Researcher: How does a binder hold a patch of leucine, valine and methionine side chains, which offer little to hydrogen-bond with, while also suiting the polar loops beside it? That is the problem at this site on EthD, a bacterial ethyl tert-butyl ether degradation protein.

The target sequence is MPMTLQVLYPTEGGTSFDYAYYTGKHMEIVTEHMSAHFDSVLVTRGLAGGPDTPPGFHAVATFTFADQAALDACLAAAGPAVGDIPNFYSGQPQMLIGEQIG

The starting minibinder is RPLTEAERLAVEELIQQLGVPPELLQAIIDAYLNGDEAAQERLREALLAKLREDAEAEGLPYTEHMLEFERDLYIARFKKKAEPFAEELRRRRQ

Here is the predicted structure of the unmutated complex.
């Protein structure tokens, strides 16, 4: 069963986000430690929350995995990437673990 | 050591934002204001236990590694918020 991990960076509370660091050094750390375990990663910058609605998130990362074992192995390796988050984001990230339904 | 009023307010804001049990307040102080590695491990264990309890209460199918990932998200934020206070305390002790 394909699985996903989404890491979301809310804008709520006036949080800050360093996009250059995120797409540069942070993604290097993610690639180094986690890429053996995920099938793909897509990182997106929030542009809007709908028509005439400001974005609720600075960015969203979506990782895909072949199954739960791959997801668990990736999470076990994620420590360096998680520890790097305060270098680019001032708030509390949110996590969503998912399974494919479509 | 007793906290200054400013330090107490900052720690109270941290506790409020994180929703941790009041019994963890001293562990947070020891871990991040005093730099106590044993206190850091106690905080990591207590937070993991809290997250596990919450996941079980909500019926969430979280594995141990999922709980550890979430714990580490909070720990990274604790360390970042505590850094200025830890540096200030070190300066006062010299």
């Amino acid at each position: 069963m394909p699985m996903t991990l989404q890491v979301l960076y809310p804008t709520e509370g006036g949080t800050s986000f360093d996009y250059a660091y995120y797409t540069g050094k942070h993604m290097e750390i993610v690639t180094e430690h986690m890429s053996a375990h995920f099938d793909s990663v897509l990182v997106t910058r929030g542009l809007a929350g709908g028509p005439d609605t400001p974005p609720g998130f600075h960015a969203v990362a979506t990782f895909t995995f072949a199954d739960q074992a791959a997801l668990d192995a990736c999470l076990a390796a994620a420590g360096p990437a998680v520890g790097d988050i305060p270098n680019f984001y001032s708030g509390q990230p949110q996590m969503l673990i998912g399974e494919q339904i479509g | 050591r007793p906290l200054t009023e400013a330090e107490r307010l900052a720690v109270e804001e941290l506790i409020q934002q994180l929703g941790v049990p009041p019994e963890l307040l001293q562990a947070i102080i020891d871990a991040y204001l005093n730099g106590d590695e044993a206190a850091q491990e106690r905080l990591r264990e207590a937070l993991l236990a809290k997250l596990r309890e919450d996941a079980e209460a909500e019926g969430l199918p979280y594995t141990e590694h999922m709980l550890e990932f979430e714990r580490d998200l909070y720990i990274a934020r604790f360390k970042k918020k505590a850094e200025p206070f830890a540096e200030e305390l070190r300066r006062r002790r010299q």

Modeller: Every structure and outcome here is computed, with no experimental confirmation. The binder begins with its fourth helix lying across that patch. Each trial makes swaps in the binder and is compared with the parent sequence, meaning the best design so far.

Researcher: Does valine in place of Tyr62, with histidine in place of Thr63, strengthen binding?

Modeller: No, predicted binding gets weaker. In the parent sequence, loop residue Thr63 rests against target Asp72 and hydrogen-bonds to it, while Tyr62 has no lasting contact. The variant has no reliable pose. Histidine may fail to reproduce the short hydroxyl's bond, but either swap could be responsible.

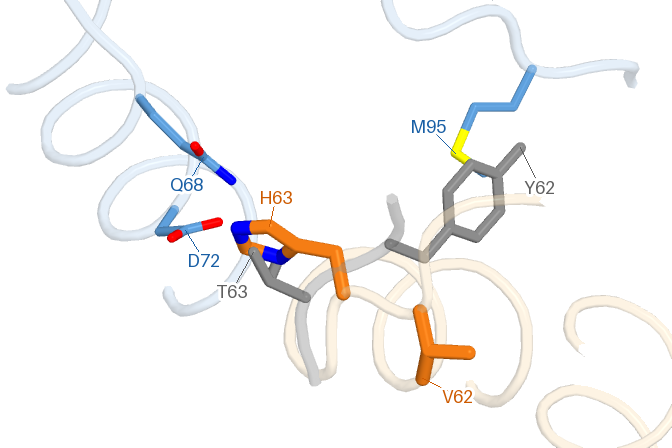
Histidine in place of Thr63 and valine in place of Tyr62, overlaid on the earlier pose near target Gln68, Asp72 and Met95, with old side chains gray, new ones orange and target residues blue. The close-ups each come from a single predicted structure, whose polar contacts are dashed; the description keeps to bonds found in a majority of the models.

Researcher: Do proline in place of His65, lysine in place of Glu83 and tyrosine in place of Glu88 help or hurt?

Modeller: They help, by prediction, and all three enter the parent sequence. His65 touches target Asp72 and Ala76, whereas proline keeps only the first. Binder Leu73 gains target Met95, and binder Ala76 gains target Val82. Proline may suit the start of the fourth helix, although the two fifth-helix swaps, without steady contacts, could contribute indirectly.

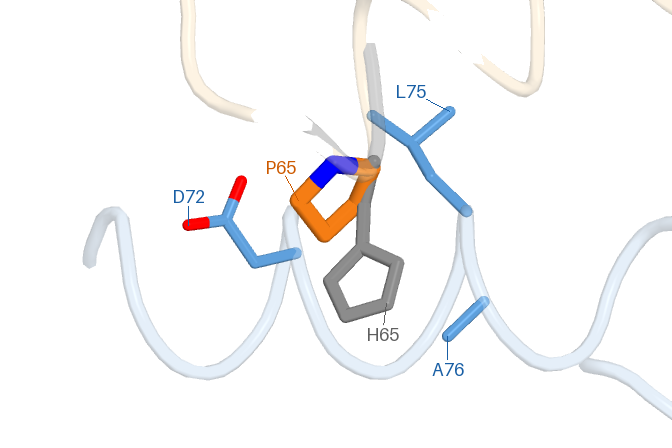
Proline in place of His65, beside target Asp72, Leu75 and Ala76.

Researcher: Predict how arginine in place of Leu14, valine in place of Leu73 and glutamine in place of Ala76 affect complex formation.

Modeller: It is predicted to be strongly disfavoured, with no dependable pose. Leu73 normally lies against target Val82, Pro93 and Met95, and binder Ala76 against target Val82 and Pro86. Valine may reach too little and glutamine too far. Leu14, in the first helix, has no regular target partner.

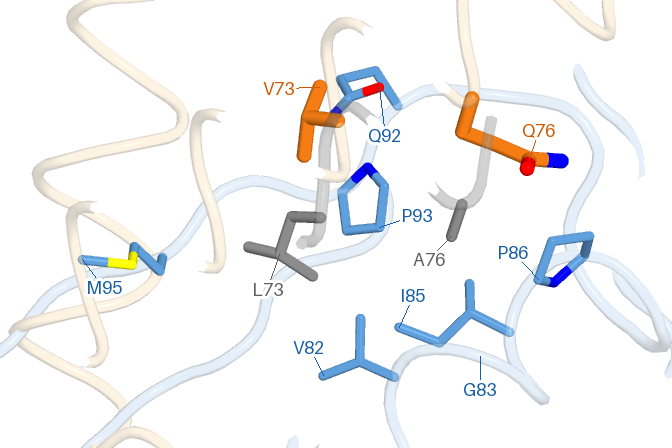
Valine in place of Leu73 and glutamine in place of Ala76, overlaid on the earlier pose near target Val82, Pro86, Pro93 and Met95.

Researcher: What is the expected effect of asparagine in place of Gln17 and leucine in place of Lys80?

Modeller: They are expected to diminish binding. Gln17 makes no steady contact, but Lys80, late in the fourth helix, leans on target Pro86. Branched, uncharged leucine may suit that spot less well, though the variant's placement is too uncertain to tell.

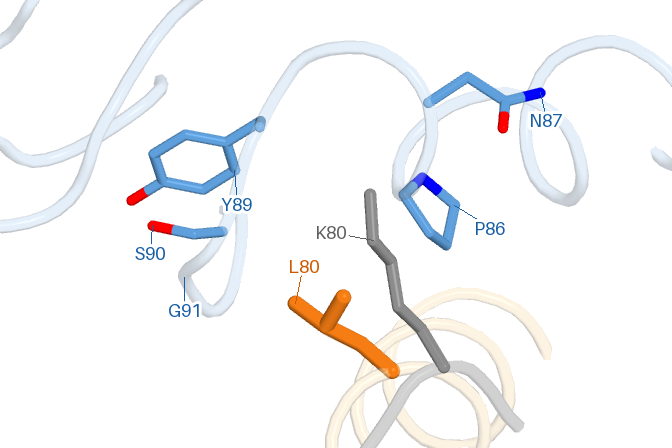
Leucine in place of Lys80, near target Pro86, Asn87 and Ser90.

Researcher: How would aspartate in place of Asn34 and methionine in place of Arg77 change the interaction?

Modeller: They would strengthen it, the prediction says, so both are kept. Arg77 in the fourth helix touches target Gly91 and Gln92. Methionine retains the latter, which binder Ala10 now also reaches. A flexible, uncharged chain may be enough here, but its effect cannot be separated from that of Asp34, off the interface in the second helix.

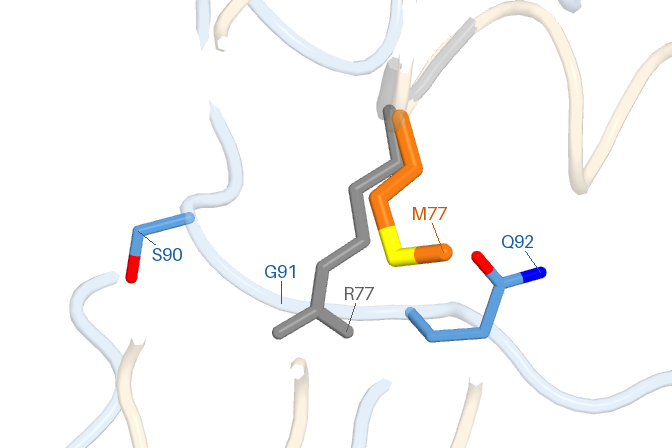
Methionine in place of Arg77, beside target Ser90, Gly91 and Gln92.

Researcher: Does the variant with histidine in place of Glu7 and valine in place of Lys80 bind less well than the parent sequence?

Modeller: Yes, less well, as modelled. Valine keeps target Pro86 and adds target Ser90, but cannot make lysine's hydrogen bond to target Asn87. Glu7's glancing contact with that serine disappears, as do the links from binder Ala10, Leu73 and Tyr74 to target Gln92. Losing lysine's polar tip is a plausible cause.

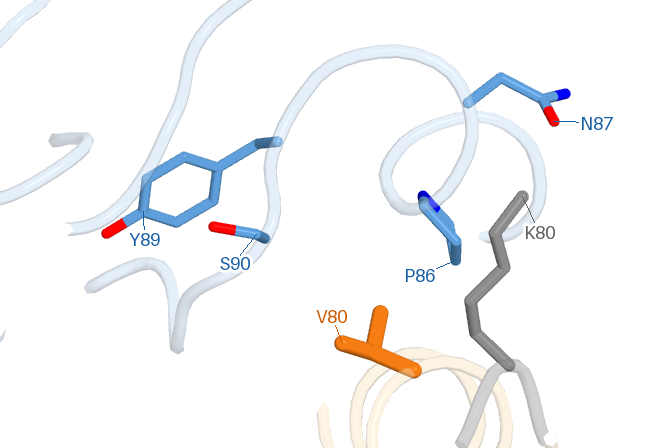
Valine in place of Lys80, near target Pro86, Asn87 and Ser90.

Researcher: Does tyrosine in place of Phe69, with isoleucine in place of Leu73, strengthen binding?

Modeller: No, predicted binding gets much weaker, and no trustworthy pose emerges. Phe69 sits among target Leu5, Leu75, Ala78, Val82 and Met95, with binder Leu73 one helical turn along. Tyrosine could bury a hydroxyl in nonpolar surroundings, while isoleucine's branch near the backbone could spoil the neighbouring fit.

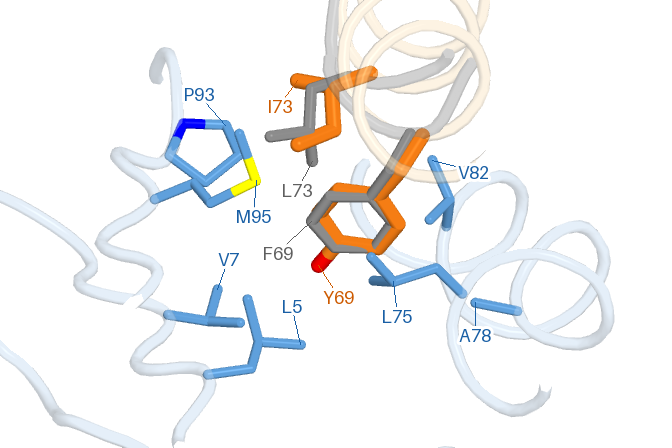
Tyrosine in place of Phe69 and isoleucine in place of Leu73, among target Leu5, Leu75, Val82, Pro93 and Met95.

Researcher: Do isoleucine in place of Phe69 and glutamate in place of Asp72 help or hurt?

Modeller: They hurt predicted binding badly, leaving the pose unresolved. Isoleucine probably cannot fill the space the phenyl ring occupies. Binder Asp72 also lies against target Val82, so a longer acidic chain there may share the blame.

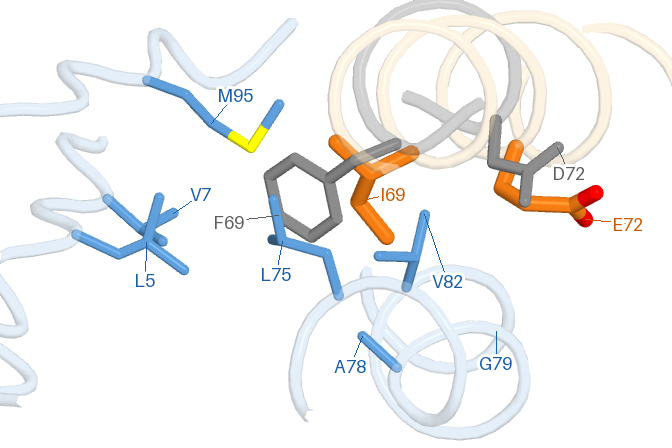
Isoleucine in place of Phe69 and glutamate in place of Asp72, near target Leu5, Leu75, Val82 and Met95.

Researcher: Predict the outcome of glutamate in place of Gln17.

Modeller: Complex formation is predicted to be disfavoured. Neither residue holds the target from this first-helix position. Binder Met77 gains target Gly91, while Ala10's contact and Leu73's backbone hydrogen bond with target Gln92 vanish. The added charge seems to act indirectly, and the contacts don't reveal how.

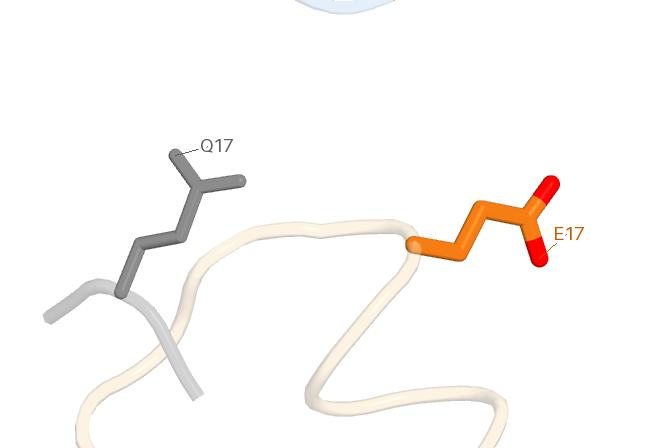
Glutamate in place of Gln17, with the old binder overlaid on the new pose and no target residue close enough to draw.

Researcher: What should I expect from tyrosine in place of Leu18, phenylalanine in place of Met77 and leucine in place of Pro84?

Modeller: They are expected to diminish binding. Phenylalanine touches target Gly91 as well as Gln92, but binder Ala10 and Leu73 lose their links to that glutamine, and binder Ala76 leaves target Val82. The rigid ring may unsettle its neighbours, or the other swaps, both off the interface, may alter the fold.

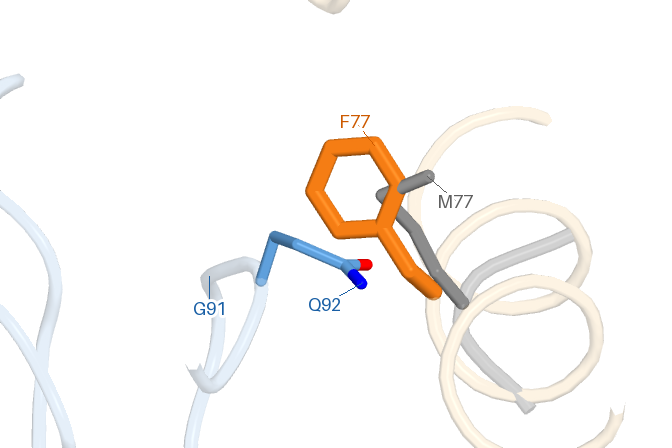
Phenylalanine in place of Met77, beside target Gly91 and Gln92.

Researcher: How would leucine in place of Pro65 and phenylalanine in place of Ala76 change the interaction?

Modeller: They would greatly weaken it in the prediction, which cannot place the variant reliably. Pro65 normally meets target Asp72, and the alanine meets target Val82 and Pro86. A ring probably needs more room than that methyl group has, though removing proline may also matter.

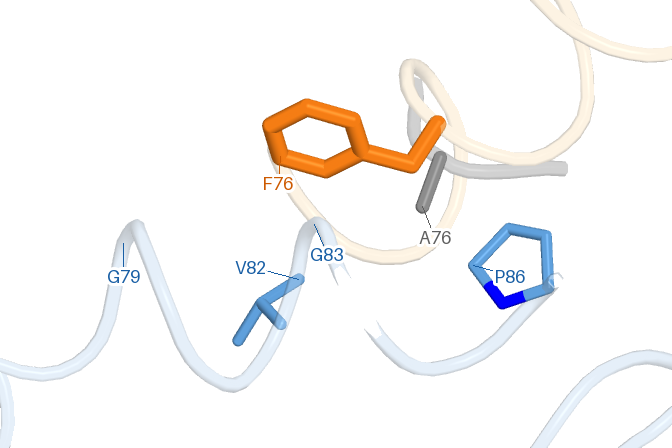
Phenylalanine in place of Ala76, near target Gly79, Val82, Gly83 and Pro86.

Researcher: With proline in place of Glu5 and methionine in place of Lys80, does the design bind less well?

Modeller: Yes, it is computed to bind less well. Proline removes a like-charge pairing with target Glu12, but also a contact with target Gly13. Methionine touches target Pro86 and Ser90 without lysine's bond to target Asn87, and binder Ala10 and Leu73 again lose target Gln92. This suggests the amine is useful, though no swap isolates it.

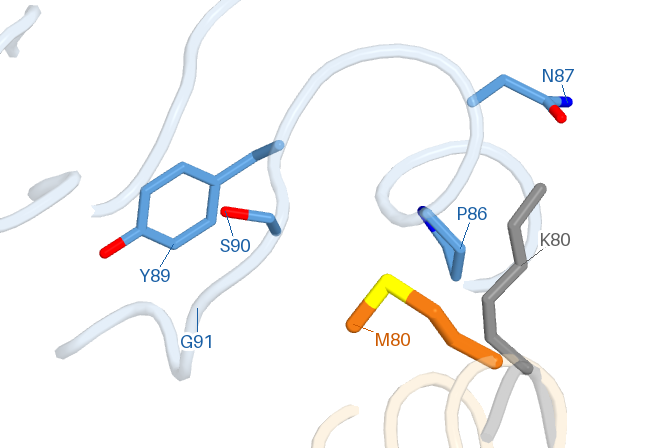
Methionine in place of Lys80, near target Pro86, Asn87 and Ser90.

Researcher: Does lysine in place of Ala76 strengthen binding?

Modeller: No, predicted binding gets far weaker, with no credible pose. This swap stands alone, so the loss belongs to this position. Alanine's close approach to target Val82 and Pro86 probably leaves little space for a long chain, which also fits the glutamine and phenylalanine trials.

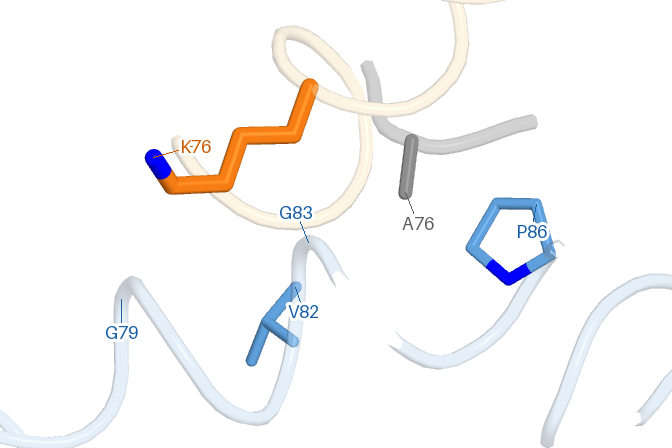
Lysine in place of Ala76, near target Gly79, Val82, Gly83 and Pro86.

Researcher: Does asparagine in place of Lys81 help or hurt?

Modeller: It helps predicted binding greatly and joins the parent sequence. Lys81, in the loop after the fourth helix, hydrogen-bonds to the backbone of target Ser90, whereas asparagine has no steady partner. Binder Leu73 also loses its links to target Gln92 and Met95. These contacts don't explain the gain; perhaps asparagine suits the loop's shape.

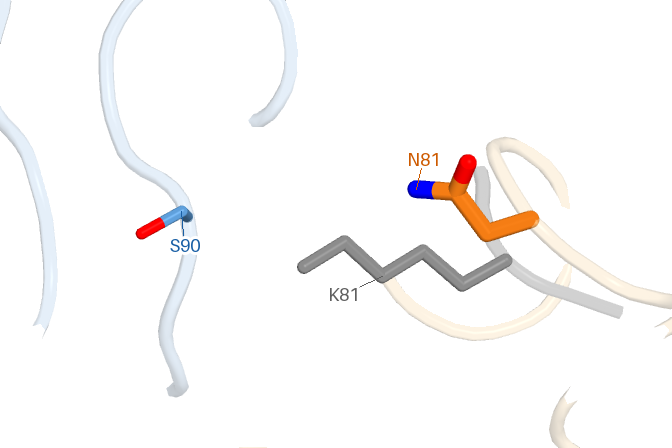
Asparagine in place of Lys81, near target Ser90.

Researcher: Predict the outcome of threonine in place of Ala6, threonine in place of Tyr74 and tryptophan in place of Ala76.

Modeller: Complex formation is predicted to be strongly disfavoured, and the pose shifts. Position 6 trades target Gly13 for hydrogen bonds to target Glu12 and contact with target Gln92 and Gln94. Tryptophan adds target Ile85 and Pro93. However, position 74 loses target Gln92, and binder Glu5, Leu9 and Ala10 lose their earlier packing. Tryptophan's bulk may displace the binder, so new contacts need not mean a better fit.

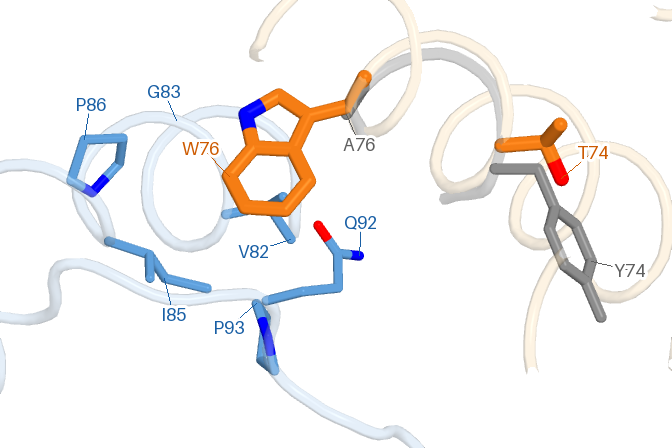
Tryptophan in place of Ala76 and threonine in place of Tyr74, with the old binder overlaid on the new pose, near target Val82, Ile85, Pro86 and Gln92.

Researcher: What is the expected effect of phenylalanine in place of Tyr62 and aspartate in place of Glu70?

Modeller: They are expected to diminish binding sharply. Both original residues only graze target Met95. Phenylalanine loses that touch, aspartate settles against it, and binder Leu9 leaves target Glu12. Such modest changes don't account for so large a loss.

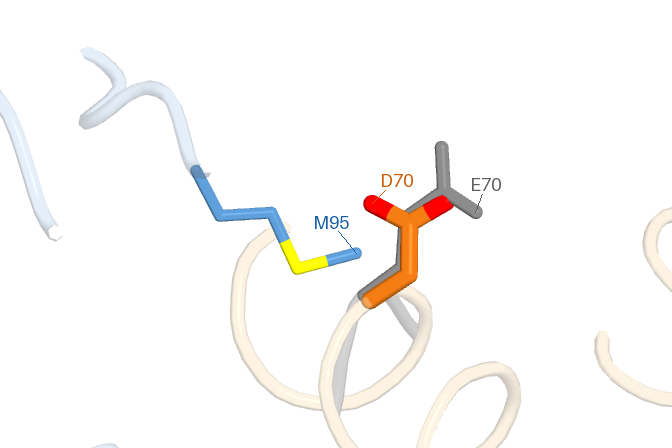
Aspartate in place of Glu70, beside target Met95.

Researcher: How would alanine in place of Leu43 change the interaction?

Modeller: It is predicted to strengthen it, and is carried forward. Neither residue contacts the target steadily from the third helix. Binder Glu70 and Leu73 now settle on target Met95, and Leu73 regains its backbone hydrogen bond with target Gln92 while leaving target Val82. Binder Tyr74 loses that glutamine. The smaller side chain may let the helices sit differently.

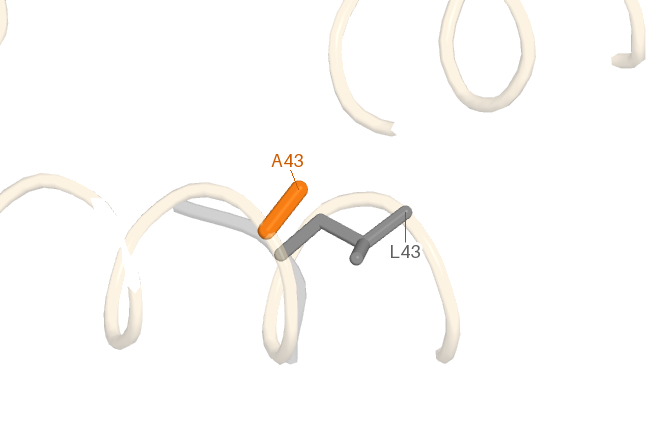
Alanine in place of Leu43, with no target residue close enough to draw.

Researcher: Does the variant with lysine in place of Glu5 and glutamine in place of Leu9 bind less well than the parent sequence?

Modeller: Yes, far less well, by prediction. Lysine keeps the contact with target Gly13, and glutamine replaces leucine's packing against target Glu12 with a hydrogen bond. Binder Ala6 loses target Gly13, although Leu73 and Tyr74 recover target Val82 and Gln92 respectively. A bond competing with water may be poor compensation for the first helix's close packing.

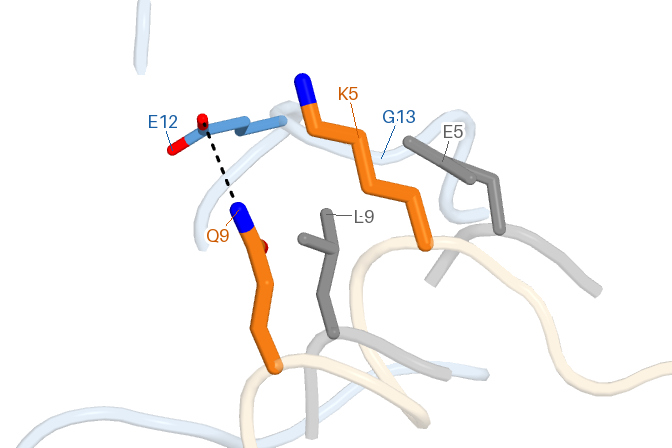
Glutamine in place of Leu9 and lysine in place of Glu5, beside target Glu12 and Gly13.

Researcher: Which design comes out best overall?

Modeller: The one carrying Asp34, Ala43, Pro65, Met77, Asn81, Lys83 and Tyr88. It is predicted to bind far better than the start, with a confidently modelled interface.

Its sequence is RPLTEAERLAVEELIQQLGVPPELLQAIIDAYLDGDEAAQERAREALLAKLREDAEAEGLPYTEPMLEFERDLYIAMFKKNAKPFAEYLRRRRQ

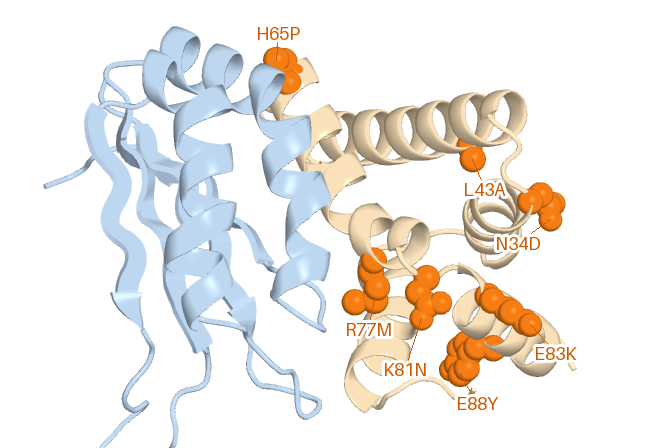
The whole final complex, with the target pale blue, the binder pale orange and side chains that differ from the start as orange spheres.

Researcher: What does this target want from a binder?

Modeller: The predictions favour a closely fitted nonpolar face on the fourth helix. Phe69 supplies a plain aromatic ring for the patch around target Leu75, Val82 and Met95. Met66 covers target Leu75 and Ile97, and Leu73 covers target Pro93 and Met95. Position 76 does best small, against target Pro86, and flexible methionine suits position 77.

At the edges, they favour Thr63's hydrogen bond to target Asp72 with Pro65 alongside, and lysine at 80, which in the final design both touches target Pro86 and hydrogen-bonds to its backbone. Glu5, Ala6 and Leu9 hold the first helix against target Glu12 and Gly13.

They disfavour bulk at 76, nonpolar replacements at 80, and even similar-looking substitutes at 69 and 73, though most of that evidence comes from combined swaps. Positions without steady target contact count too: the single swaps favour asparagine at 81, alanine at 43, and glutamine over glutamate at 17.